The target was the N-terminal domain-containing PadR transcription regulator from Eubacteriales. Its site centred on a helix presenting tyrosine and proline rings, bordered by charged side chains.

Target sequence: MARGKKSDKDSGHSFEDYFKRAASPMLVLYLLSEEPMYVYQMTQELERRSFGVYTLSLLYPVIYRLVDQGYLEEGDKQISPDNRVRQYYRITDAGREYLHSLFPRYLKLHQAVLDIMDAGTDLGGSNR

Starting minibinder, 74 residues: SSEADVEQLEAFLDKVYEELDDADAIEERWESILDSAGDEADENGLGLDDEEIEFIAGQAFRRFLKKQRARRAQ

Initially, binder W30 and F61 lay against target P61, and binder D24 and E27 paired with target R21 and R65. All structures and outcomes here reflect a model's prediction, not laboratory measurement. Each mutant was built on and compared with the best design so far, called the template.

S32K+L65I left the binder about as sticky toward the target in the prediction, and was not kept. Binder position 32 made no stable contact either way. In helix 3, L65 had touched target Y64, R65 and D68, while isoleucine reached only D68. A new hydrogen bond from binder Q59 to target Y64 may have compensated.

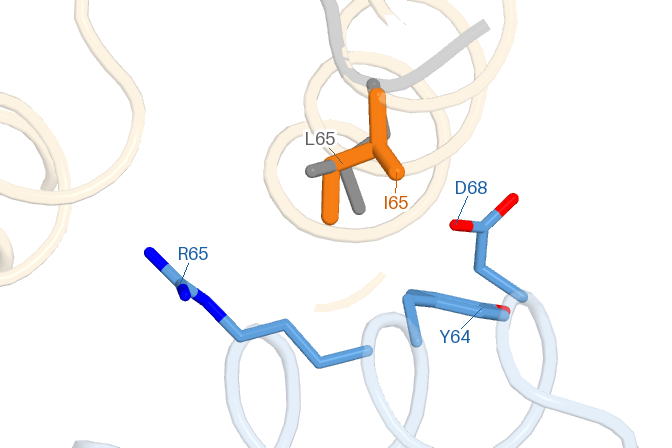
L65I with target Y64, R65 and D68, showing the old side chain in gray, the new in orange and target residues in blue. Throughout, dashed lines are the polar contacts of just the one model drawn; a bond that most other predictions lack is treated as absent in the text.

E27R+R69N was expected to lower affinity sharply. Binder E27 had formed salt bridges with target R21 and R65, and binder R69 with target D68. The mutant could not be placed reliably, perhaps because it removed these pairings and brought positive charge toward arginines.

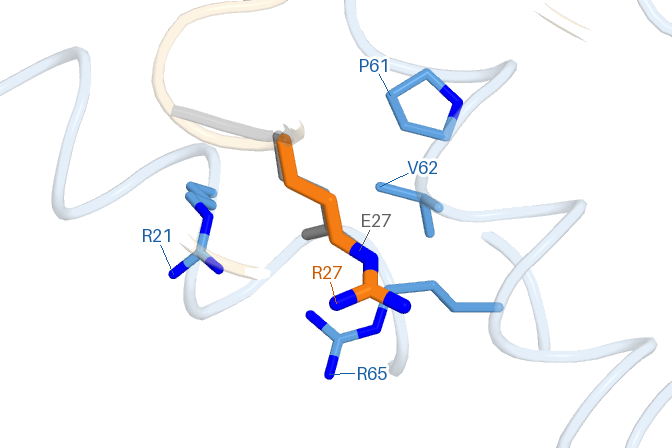
E27R, overlaid on the template's pose, with target R21, P61, V62 and R65.

With D5A+E31D, predicted affinity improved, and this mutant became the template. Binder position 5, in helix 1, stayed out of contact. In helix 2, E31 had grazed target L58, whereas the shorter aspartate hydrogen-bonded to target S57, despite lying near the like-charged target D17. Binder D49 and E51 also engaged target R84, and binder F55 met target Y60. Neither edit was tested alone.

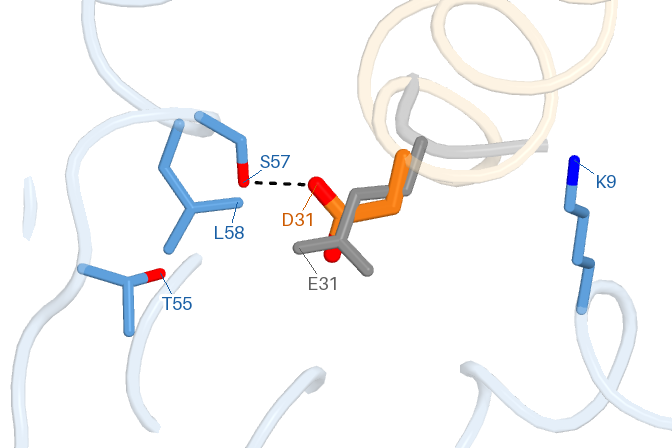
E31D with target K9, T55, S57 and L58.

When G58A+R69S was applied, modelled binding weakened greatly. Binder G58 had skimmed target Y60 and Y64; alanine pressed against Y60. Serine replaced the salt bridge to target D68 with a hydrogen bond. The binder shifted and its F55 left target Y60, suggesting crowding, a lost charge anchor, or both.

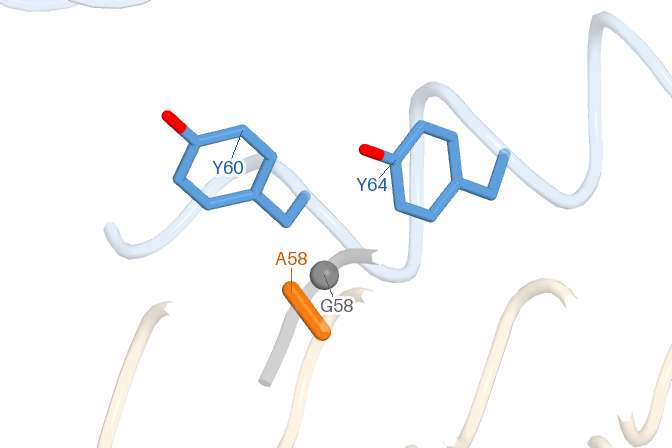
G58A with target Y60 and Y64.

The D24Y+D39E mutant fell far short of the template in predicted binding. Binder D24 had paired with target R65, but tyrosine found no lasting partner. Binder position 39 had none before or after, making the lost salt bridge the likelier cause.

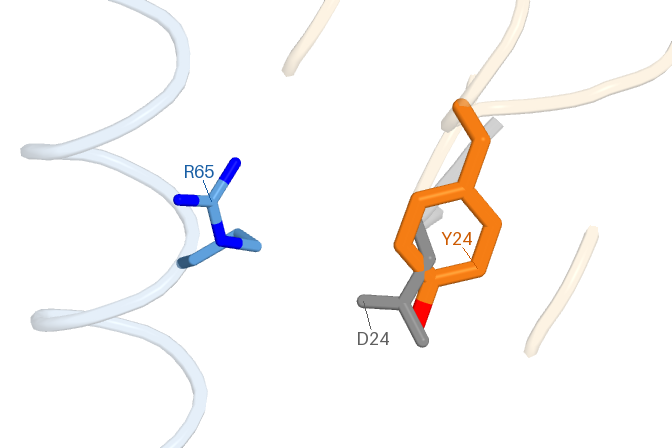
D24Y with target R65.

E28K+W30M rendered the modelled binder far less sticky, with no dependable placement. Binder E28 had made a backbone hydrogen bond with target R21, while W30 covered target L58 and P61 and hydrogen-bonded to the target S57 backbone. Lysine may have repelled the arginine, and methionine lacks tryptophan's broad ring and hydrogen-bond donor.

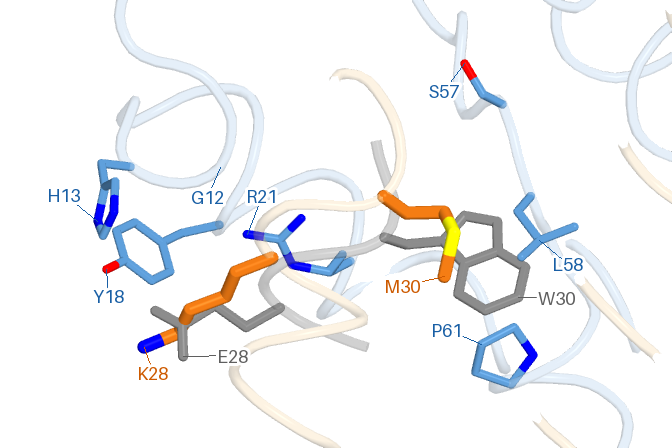
E28K+W30M with target H13, R21, S57, L58 and P61.

E54Q+F61D was expected to reduce affinity severely. Binder E54 had rested on target Y60, and binder F61 on target P61 and R65. The new arrangement was uncertain, but putting a charge where a phenyl ring had packed was plausibly the costlier edit.

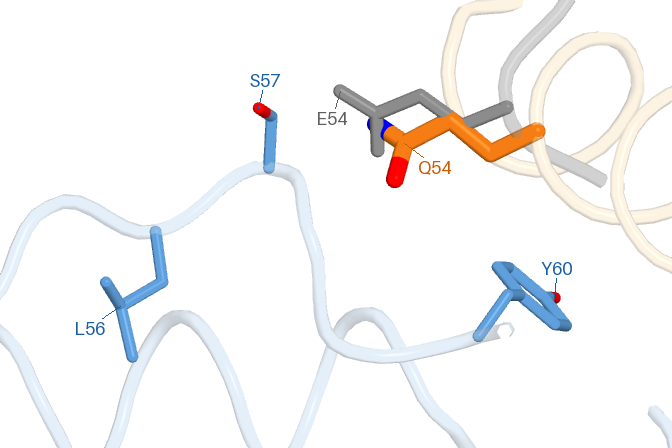
E54Q with target L56, S57 and Y60.

For W30I+D31N, predicted affinity worsened greatly. The edits removed the binder ring spanning target L58 and P61 and neutralised the aspartate bonded to target S57. No reliable complex emerged. Both replacements of binder W30 thus pointed to a need for its ring, though neither was isolated.

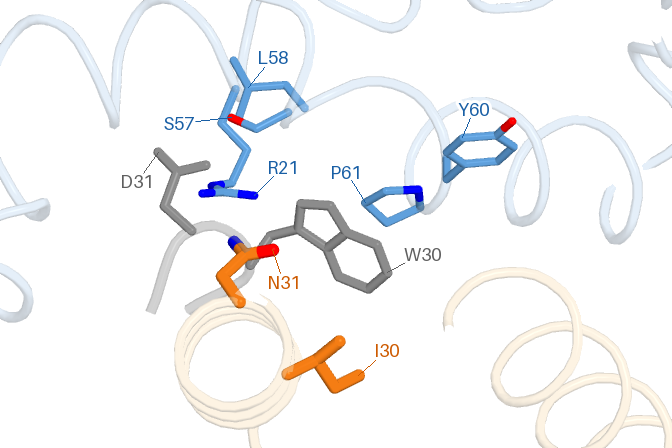
W30I+D31N, overlaid on the template's pose, with target S57, L58, Y60 and P61.

Once F61H+R62V was introduced, computed binding weakened markedly, and the binder's position became uncertain. Histidine offered target P61 and R65 a smaller, more polar ring. Binder R62 had lain along target Y64 and paired with target E74, a role for which valine lacks both length and charge.

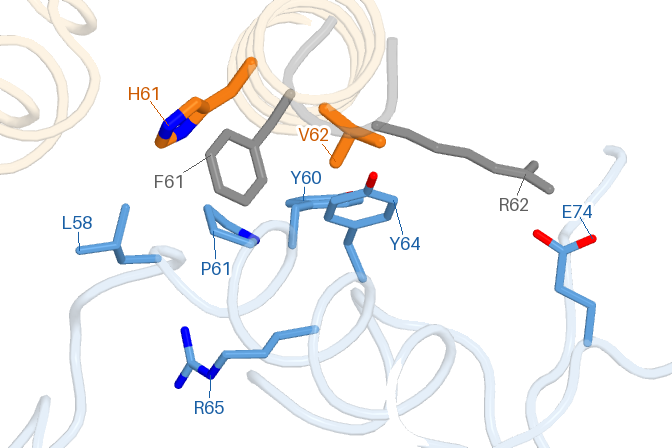
F61H+R62V with target P61, Y64, R65 and E74.

The E28D+R62Y mutant outperformed the template in predicted binding and replaced it. Binder D28 formed a salt bridge with target R21 in place of a backbone hydrogen bond. Binder Y62 gave up the pairing with target E74 but spread across target Y64, V67 and D68. Binder Q59 now hydrogen-bonded to target E74, and binder F55 reached target Q87. Either edit could have supplied the gain.

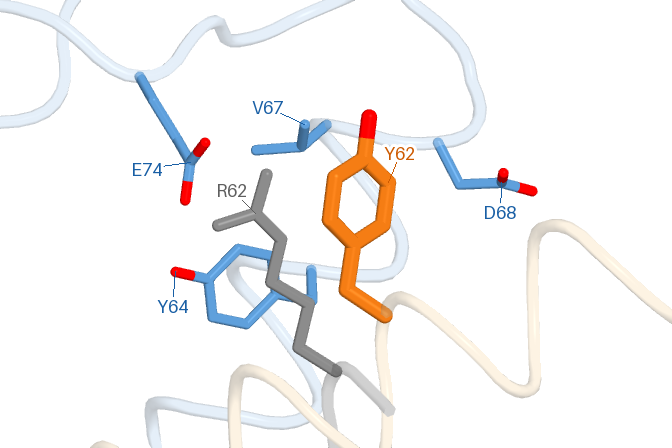
R62Y with target Y64, V67, D68 and E74.

Q59E+Y62L made the binder much less sticky in the prediction. Binder E59 kept the hydrogen bond to target Y64 but set a negative charge beside target E74, formerly a partner. Leucine retained target Y64 while losing V67 and D68. Repulsion and reduced packing may both have contributed.

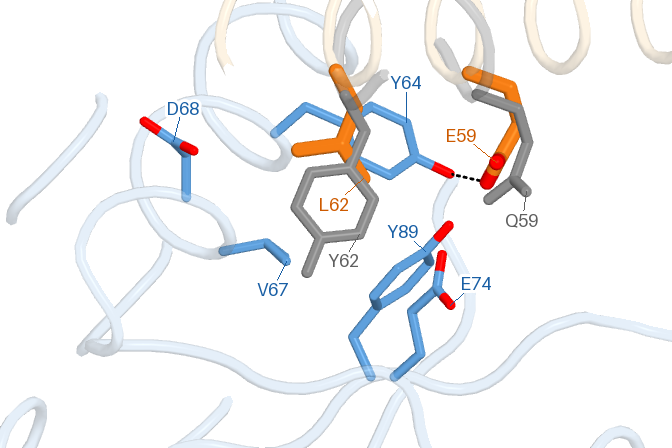
Q59E+Y62L with target Y64, V67, D68 and E74.

A23L+E52G was expected to leave affinity roughly intact, and the template stood. Binder position 23 exchanged a backbone hydrogen bond with target R65 for packing, while binder F61 lost contact with that arginine, possibly an even trade. Binder position 52 only brushed target R84 in either form.

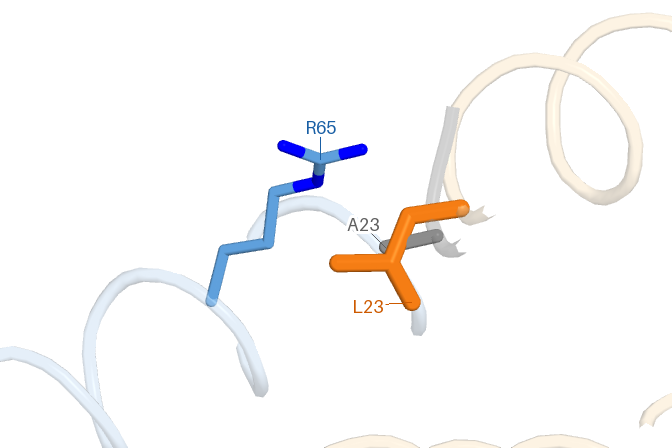
A23L with target R65.

With E54P+F55E, predicted affinity held about level, and the edits were not carried forward. Both binder positions still touched target Y60, although position 55 lost target Q87. Proline may have been tolerated because it sat early in helix 3, where it tends to disrupt less.

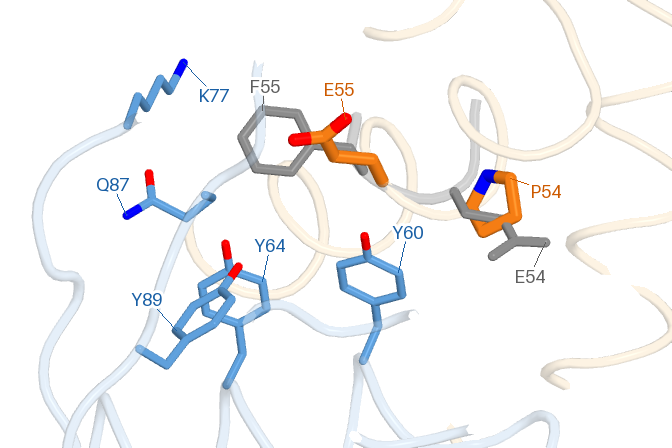
E54P+F55E with target Y60, Y64, K77, Q87 and Y89.

When D31E+Y62K was applied, modelled binding persisted essentially unchanged, so the template remained. Binder D31 by now only grazed target S57 and L58; glutamate hydrogen-bonded to the former and leaned on the latter. Lysine kept target Y64 and traded V67 and D68 for a salt bridge with target E74, which lost its bond to binder Q59. These exchanges apparently balanced.

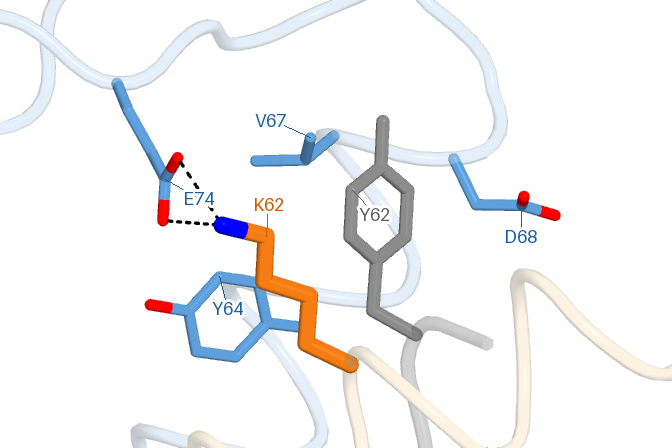
Y62K with target Y64, V67, D68 and E74.

The D31W+D39S mutant paralleled the template in predicted binding and was set aside. Binder W31 reached target K5, K6 and L58, where aspartate had made little contact, and binder position 39 remained unengaged. The contacts did not explain why extra packing brought no gain.

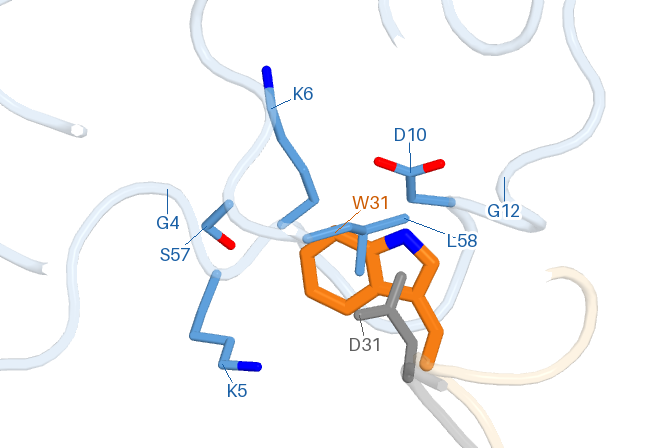
D31W with target K5, K6, S57 and L58.

E27L+Y62I left the modelled binder far less sticky and without a trustworthy placement. Binder E27 had touched target P61 and formed a salt bridge with target R65, which leucine cannot make. Isoleucine probably also lacked tyrosine's reach across target Y64, V67 and D68.

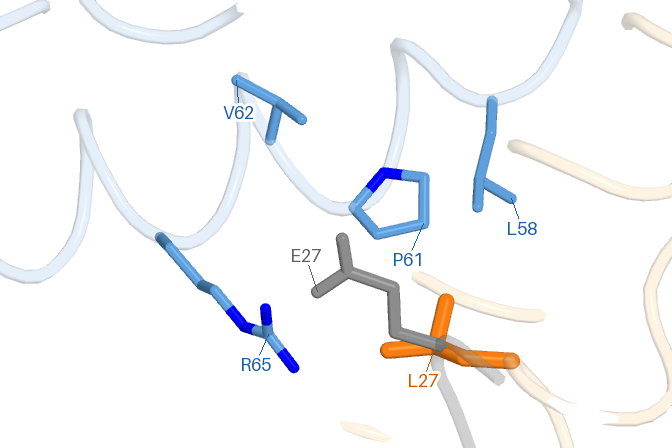
E27L with target L58, P61, V62 and R65.

The best design carried D5A+E28D+E31D+R62Y. Its interface was confidently modelled, and its predicted binding was far better than that of the start.

Final sequence: SSEAAVEQLEAFLDKVYEELDDADAIEDRWDSILDSAGDEADENGLGLDDEEIEFIAGQAFYRFLKKQRARRAQ

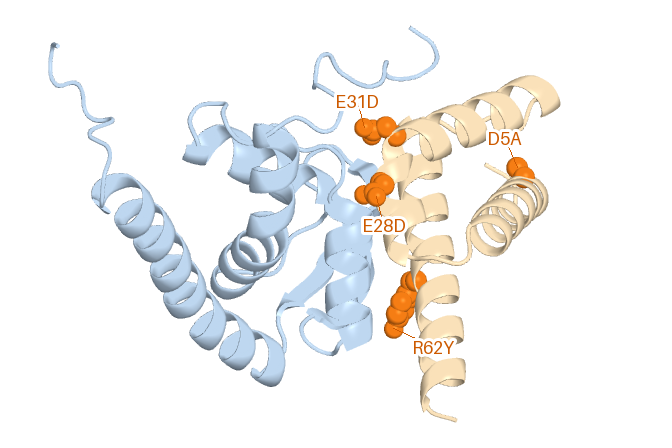
The final complex, with the target pale blue, the binder pale orange and side chains differing from the start as orange spheres.

Overall, the predictions favored an aromatic centre bordered by complementary charges, although paired edits left individual contributions inferred. Binder W30 and F61 supplied large rings around target P61. Acidic binder residues at 24, 27 and 28 met target R65 and R21, while binder D49 and E51 paired with target R84. Binder R69 matched target D68, and neutral binder Q59 bonded to target Y64 and E74. Binder position 62 suited a long side chain with a polar end, such as tyrosine or lysine, lying along target Y64.

Binder positions 23, 31, 52, 54, 55 and 65 tolerated some variation. The predictions argued against removing the charges at binder 24, 27 or 69, placing like charges near target R21, R65 or E74, and replacing the central rings. Aliphatic residues at binder 62 and added bulk at binder G58 also warranted caution, having appeared only in mutants predicted to bind far more weakly.